The starting design is a 63-residue minibinder with no reliably predicted place on its target, a bacterial LamG-like jellyroll fold domain-containing protein. All structures and outcomes here are computed, and none is measured in an experiment.

Target sequence: MDETFGTTMHDSSGKGNDGTMNNVVTSGGGFVFDGSSSYVIVPNSPTLNPGTSNFSYTVQVQTNVMPASGKDYDLMRKGLSTTSGGEFKVEIEYSGGIGRALCVIKDGGGKSGSVTGTTNVVDGALHTITCTKKSDRVVLKIDSLDARKKYVTLGKISNTAPLLIGARTSTVRDSTNDWYAGTIRSAGLSVG

Starting design: VPFKKANFFFAPSAGGFAGINAAKLSPDNFAIAMENLKMLGDPEAERELRRRYEEAQRKKRRQ

A model of the two together, with the target as the first chain:
């Protein structure tokens, strides 16, 4: 049997930010990540860099597999903590006995805002996790409830890194790559 | 609502099953993928992933 499957995750925004799926199972209900090899990579483009604008990014996720102690899941990120120009990410980390959502946004000058949720999102239910940069704060919302925030004024956020879904990098293959185990039903970014 | 004017947006579309190399799945990773497909409620995708995994295992035994 040939591998005749599409590897393209289509960007329906009209901005041309298609991703390449690697070891991701697709269905009519979502995208399945295996916790050890699954990721999506979206090449850098101008429309993926918020610059000085406010912006928001959201993932709809469902998992009952806890990250291992000392590990987390990288649901979506553009850049690493060392990336020139800043980064933004949304993760699930094991903390305080539960799986907590985490938003991190860092500007090109090195200032950052980090917000950790108090809701267990590793409970087998569908959760919508939204990270938002506003003029004076970073906001985390889970299921449109229990917003948490960090007051910080962030500057320009722009880098040349690809946007990754389900993993920390496209190059590391071992267990340090924060591989997501679970489903993603949608992911998106809105600048402005 | 946040994505009416999105800079990118990924969601399931017409598609069916795609994207995974069943020959490279370990038994543990196959089990994780199957559990996640069950959570999505897509039994056709479950059957197809299982079919591909089992075929890959048969090829490893060298017909």
């Amino acid at each position: 049997m040939d591998e005749t499957f599409g590897t393209t995750m289509h960007d329906s925004s009209g901005k041309g930010n298609d991703g390449t799926m690697n070891n991701v199972v697709t269905s009519g209900g979502g995208f399945v990540f295996d916790g050890s090899s699954s990721y999506v990579i979206v090449p850098n483009s101008p429309t993926l860099n918020p610059g000085t604008s406010n912006f928001s990014y959201t993932v709809q996720v469902q998992t009952n597999v806890m990250p291992a102690s000392g590990k987390d899941y990288d649901l979506m990120r553009k850049g690493l903590s060392t990336t020139s120009g800043g980064e933004f990410k949304v993760e699930i980390e094991y903390s305080g006995g539960i799986g907590r959502a985490l938003c991190v946004i860092k500007d090109g000058g090195g200032k950052s805002g980090s917000v950790t949720g108090t809701t267990n999102v590793v409970d087998g239910a569908l959760h919508t996790i939204t990270c938002t940069k506003k003029s004076d704060r970073v906001v985390l919302k889970i299921d449109s409830l229990d917003a948490r925030k960090k007051y910080v004024t962030l500057g320009k956020i722009s880098n040349t890194a690809p946007l990754l879904i389900g993993a920390r990098t496209s190059t590391v293959r071992d267990s340090t790559n924060d591989w997501y185990a679970g489903t993603i039903r949608s992911a998106g970014l809105s600048v402005g | 609502v946040p994505f009416k004017k999105a800079n990118f947006f990924f969601a399931p579309s017409a598609g069916g099953f795609a994207g995974i190399n069943a020959a490279k799945l370990s038994p543990d990773n196959f089990a994780i993928a199957m559990e996640n497909l069950k959570m999505l409620g897509d039994p056709e995708a479950e059957r197809e992933l299982r079919r591909r995994y089992e075929e890959a295992q048969r090829k490893k035994r060298r017909q």

Each round makes substitutions in the best binder so far, the incumbent, and is judged against it.

Round 1 tries N7D in the binder's strand, where the old asparagine has no dependable contacts to describe. The substitution is predicted to be harmless but no improvement, so the starting design stays. The aspartate forms a salt bridge with target K15 and pairs its backbone with target L189, with no evident net benefit.

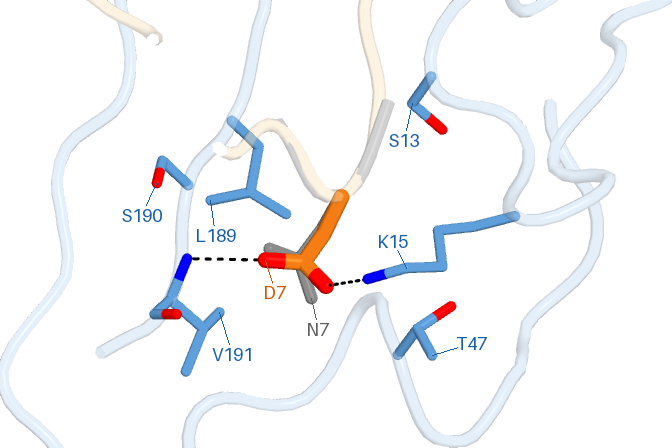
N7D, with the old side chain in gray, the new one in orange, and target residues including K15, T47 and L189 in blue. Each close-up shows one of several predicted models, with close polar atoms joined by dashes; the description keeps to bonds found in a majority of the models.

Round 2 makes F8L+A11R, in the strand and the following loop, again without a settled pose for the old residues. The result is expected to be a stronger binder and becomes the incumbent. The leucine nestles against target N17, V42, L48, L163 and G188 and pairs its backbone with target L189. The arginine only grazes the surface, which makes leucine's fit the likelier explanation, though the two are not tested separately.

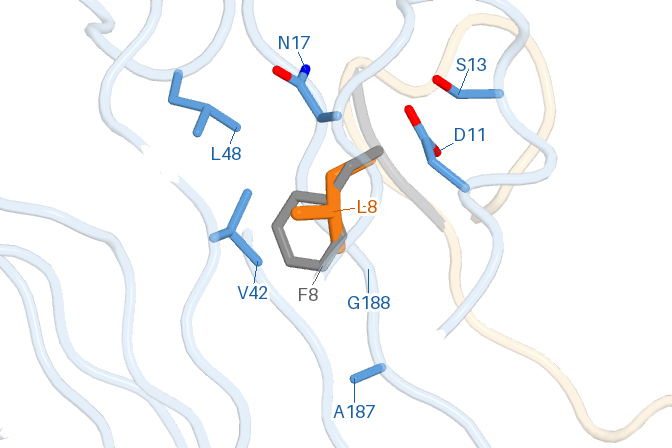
F8L among target N17, V42, L48 and G188.

Round 3 brings A6G+N36S. Binder A6, just before the strand, brushes target S13, K15, L189 and S190, while binder N36, in the helix, rests on target V32, G182 and T183. The pair is computed to be highly favorable and is kept. The glycine's backbone hydrogen-bonds to target K15, the serine retains only target V32, and binder M39 reaches target N64. Smaller residues may let both segments settle more comfortably.

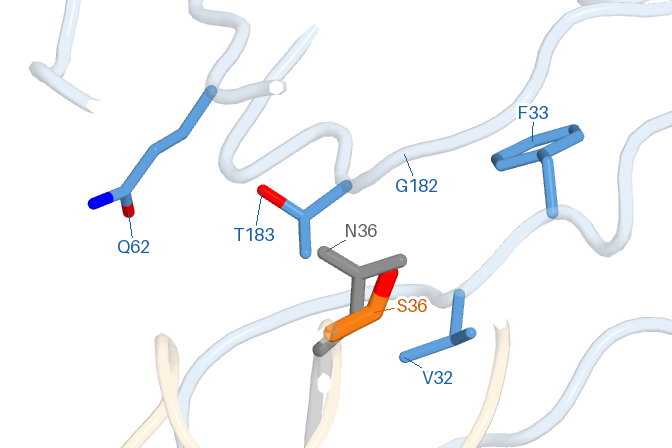
N36S beside target V32, G182 and T183.

Round 4 combines V1L+F10A+G19S. Binder V1 has no lasting contact, the strand's F10 lies against target M9, H10, D11, D18, V42 and I165, and the loop's G19 skims target T7, N23 and V24. The set is predicted to be helpful and carries forward. The alanine keeps target M9 and the backbone bond to target A187, while the new leucine stays free. The serine meets target T7, M21 and N22 and hydrogen-bonds to the backbone of target N23 and V24. Anchoring the loop may outweigh losing the ring, or the strand may simply sit better without it.

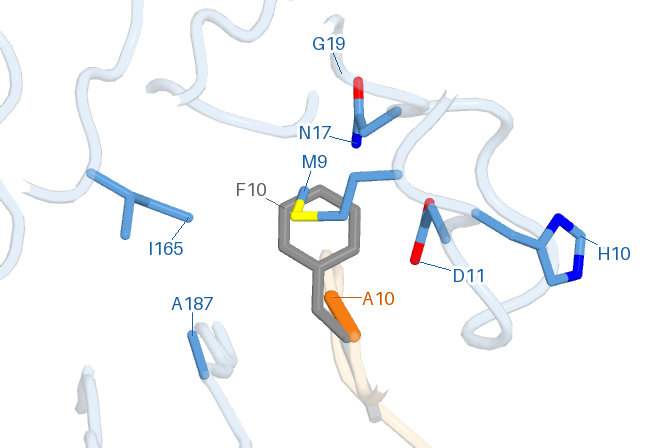
F10A with target M9, H10, D11, I165 and A187.

Round 5 tests A14S+D42E, both in loops. The backbone of binder A14 hydrogen-bonds to target T26, and binder D42 hydrogen-bonds to target S27. This variant is expected to be a much weaker binder and is dropped. The serine loses the bond to target T26, and the longer glutamate bonds to the backbone of target G29 instead of target S27. Both substitutions look mild, but either could upset a precise hydrogen-bond geometry.

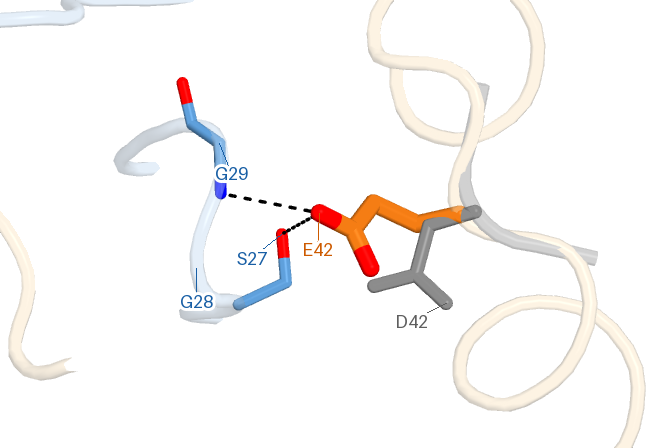
D42E near target S27, G28 and G29.

Round 6 introduces A10I+I20Q. Binder A10 touches target M9 and pairs with target A187, while the loop's I20 leans on target N23 and V25. The combination is computed to be unfavorable, and the incumbent stands. The new isoleucine adds target F31, the glutamine trades target V25 for hydrogen bonds to the target's backbone, and binder A14 loses its bond to target T26. Extra bulk in the strand or lost nonpolar packing in the loop could be responsible.

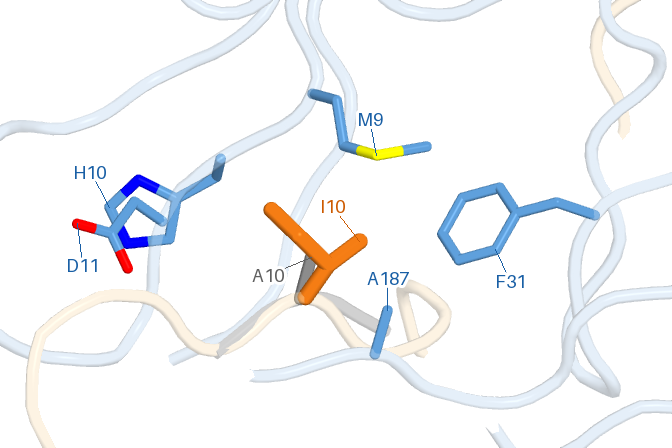
A10I alongside target M9, F31 and A187.

Round 7 alters the helix with S36L+L37Y. Both old residues touch target V32, and binder L37 also touches target V25. The pair is predicted to be very harmful and is discarded. The new leucine extends to target A181 and G182, and the tyrosine keeps both valines, but binder I32 and L40 lose target A181 and G30, respectively. The larger side chains may nudge the helix out of position.

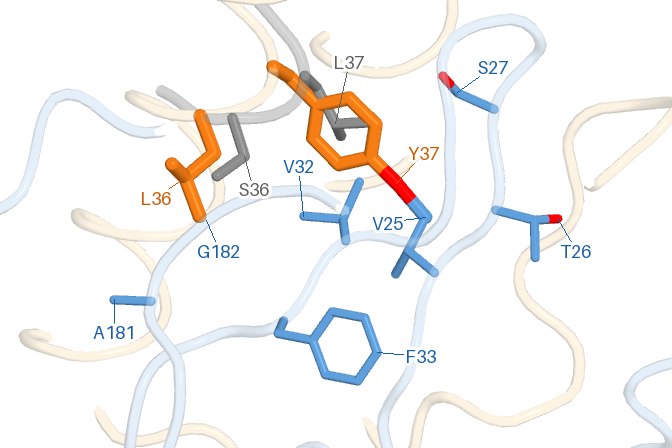
S36L+L37Y with target V25, V32, A181 and G182.

Round 8 makes S19R+N29M. Binder S19 bonds to the backbone of target N23 and V24, and the helix's N29 hydrogen-bonds to target D34 and S36. The change is computed to be strongly unfavorable and is not kept. The arginine touches only target E3, the methionine only target S36, and the bond from binder A14 to target T26 disappears. Arginine probably cannot fit where serine holds the loop, though methionine may contribute.

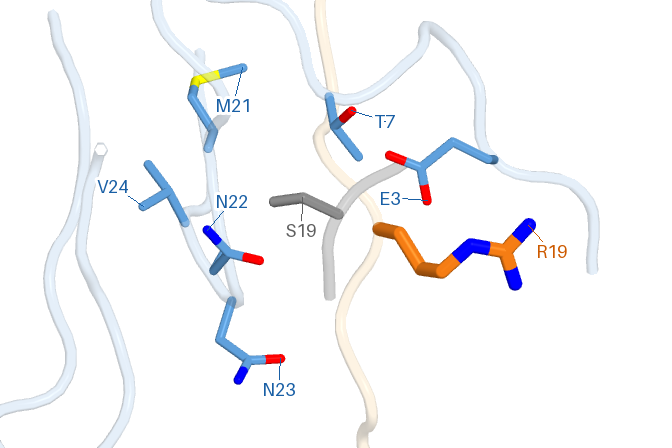
S19R with target E3, T7, N23 and V24.

Round 9 swaps two strand residues through L8A+A10L. Binder L8 sits against target D11, N17 and L163, and binder A10 against target M9. The swapped design is expected to be a weaker binder, so the incumbent remains. Backbone pairing survives, but position 8 loses its side-chain packing, position 10 adds only target D11, and binder A14 again lets go of target T26. Leucine seems more useful at position 8.

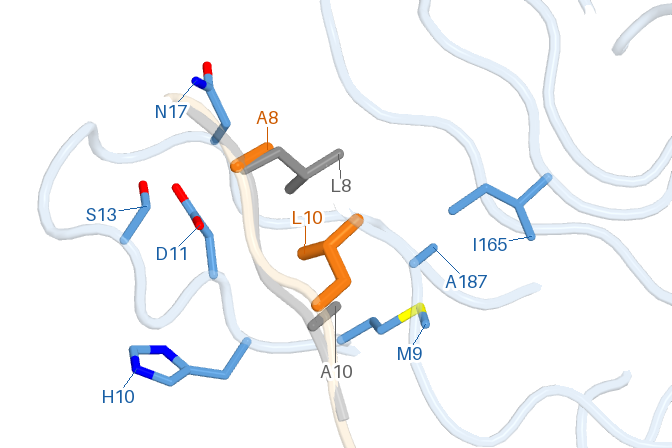
L8A+A10L among target M9, D11, N17 and A187.

Round 10 tries A33L alone, at a helix position that scarcely reaches target V32. The substitution is predicted to be helpful and joins the incumbent. Leucine spreads across target V25, V32, F33 and D34. Its helix neighbors give up some packing, but covering this largely hydrophobic patch apparently more than compensates.

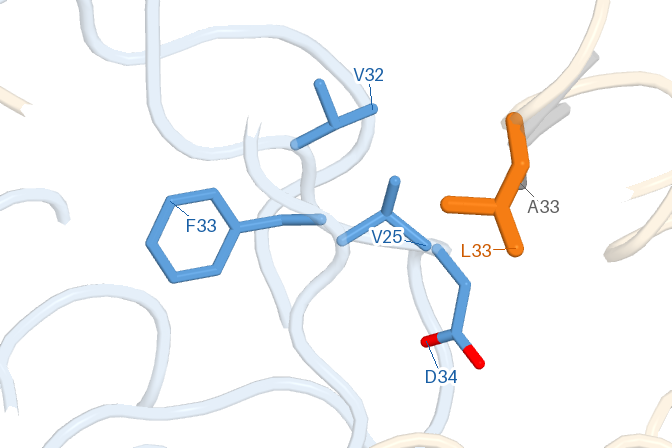
A33L facing target V25, V32, F33 and D34.

Round 11 combines F9L+A14V+N21G. Binder F9 makes backbone bonds to target D11 and S12 and touches target S186, binder A14 bonds to target T26, and binder N21 grazes target N23. The trio is predicted to be very harmful and is set aside. Leucine preserves the backbone bonds but shifts its packing to target S12 and S13, while glycine changes little in contact. Valine loses the bond to target T26, and binder P12 loses that residue too, suggesting a displaced loop.

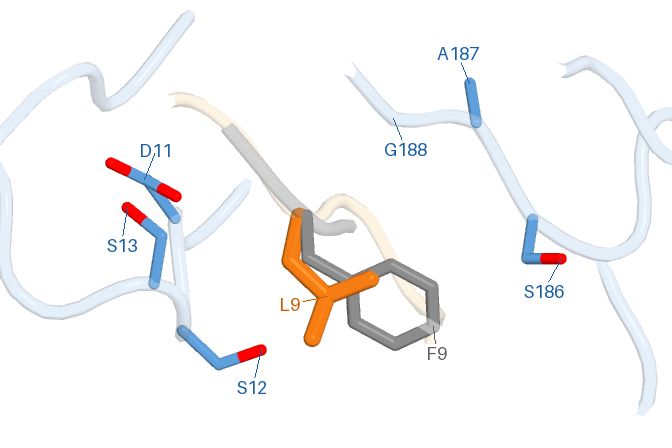
F9L near target D11, S12, S13 and S186.

Round 12 returns to N7D. In this incumbent, binder N7 hydrogen-bonds to the backbone of target T47 and V191, and through its own backbone to target S13, N17 and L189. The substitution is computed to be about neutral, and asparagine stays. Aspartate gains the salt bridge with target K15 but loses the hydrogen bonds to target S13 and T47, plausibly an even trade.

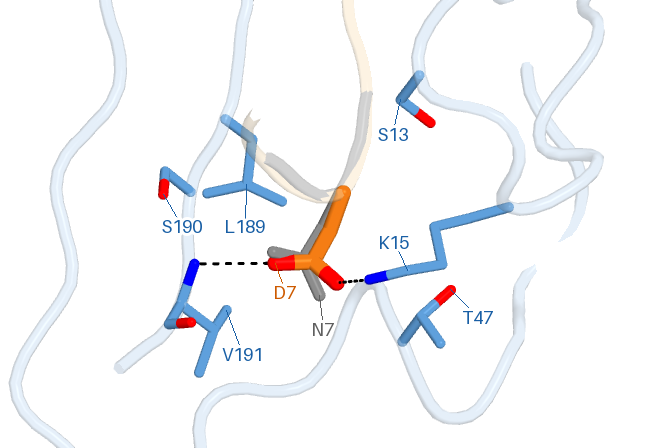
N7D with target S13, K15, T47 and V191.

Round 13 puts A14T+I20G into the loop, where the alanine bonds to target T26 and the isoleucine covers target N23 and V25. The result is expected to be a far weaker binder and is dropped. Threonine finds no stable partner, and glycine hardly reaches target N23. A branched residue may distort the loop at position 14, while glycine removes packing and probably adds flexibility.

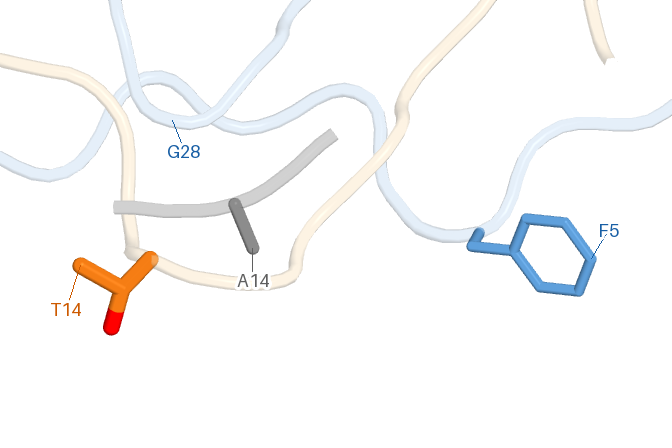
A14T with target F5 and G28.

Round 14 tests N7Q+F17S+I32R. Binder N7 holds its network of hydrogen bonds, the loop's F17 rests on target V25, and the helix's I32 on target D34 and A181. The set is computed to be strongly unfavorable, leaving the incumbent in place. Glutamine keeps most of the network, serine exchanges target V25 for hydrogen bonds with target T26, and arginine makes only glancing contact. The new polar bonds seem a poor replacement for hydrophobic packing.

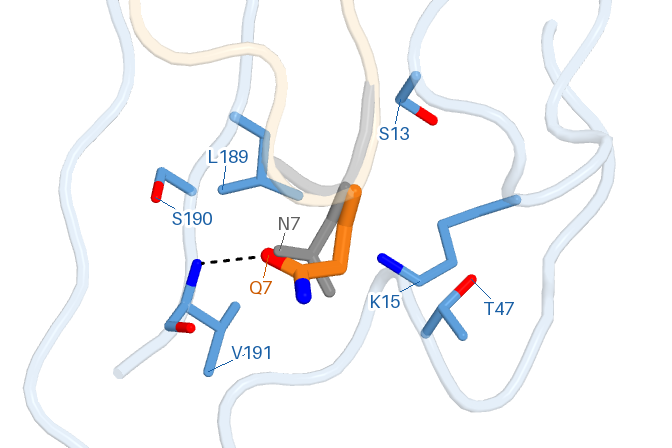
N7Q beside target S13, T47, L189 and V191.

Round 15 makes I20V+N29A. Binder I20 lies on target N23 and V25, and binder N29 hydrogen-bonds to target D34 and S36. The pair is predicted to be helpful and is kept. Valine adds target V24, alanine still touches target D34 without either hydrogen bond, and binder E35 gains a bond to target N64. The smaller residues may fit more closely, and the asparagine's bonds appear dispensable.

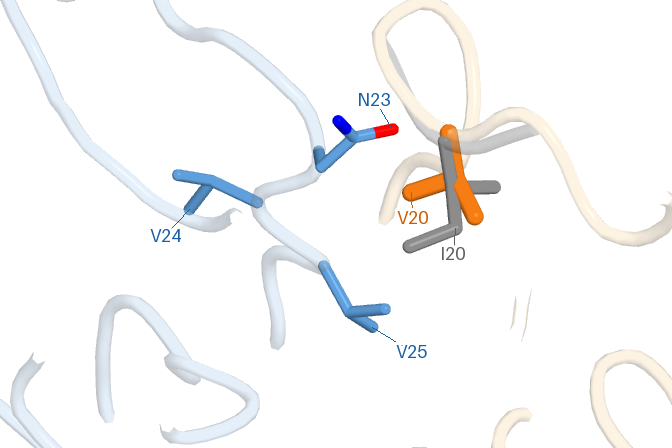
I20V against target N23, V24 and V25.

This last incumbent is the best design overall and is expected to be a much stronger binder than the start. It carries V1L+A6G+F8L+F10A+A11R+G19S+I20V+N29A+A33L+N36S, and its interface is predicted with confidence.

Final design: LPFKKGNLFARPSAGGFASVNAAKLSPDAFAILMESLKMLGDPEAERELRRRYEEAQRKKRRQ

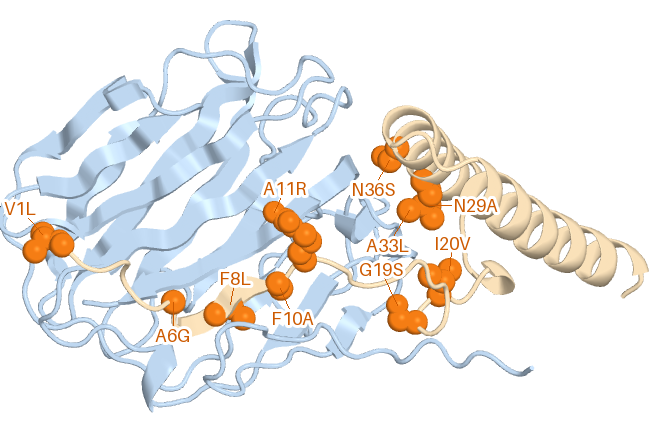
The final complex, with the target in pale blue, the binder in pale orange, and side chains that differ from the start as orange spheres.

The predictions favor a binder that grips this target with a strand, a loop and a helix, although most side-chain preferences are inferred from grouped substitutions. The strand, at binder positions 7 to 10, pairs its backbone with target L189, S12 and A187. It does best with leucine at 8 and a small alanine at 10, and accepts asparagine or aspartate at 7.

The loop follows target residues 21 to 26. Here the predictions favor alanine at binder position 14, serine at 19 to hydrogen-bond to the target's backbone, and nonpolar residues against target V25, namely phenylalanine at 17 and valine at 20. In the helix, leucine at 33, over target V25 and V32, is the one gain isolated by a single substitution. It is flanked by hydrophobic residues at 32 and 37 and small ones at 29 and 36.

The predictions argue against adding bulk at binder positions 10, 19 and 36, and against trading nonpolar packing for polar side chains at 17, 20 and 32. They also discourage disturbing binder A14: every variant that loses its backbone bond to target T26 is expected to be a weaker binder.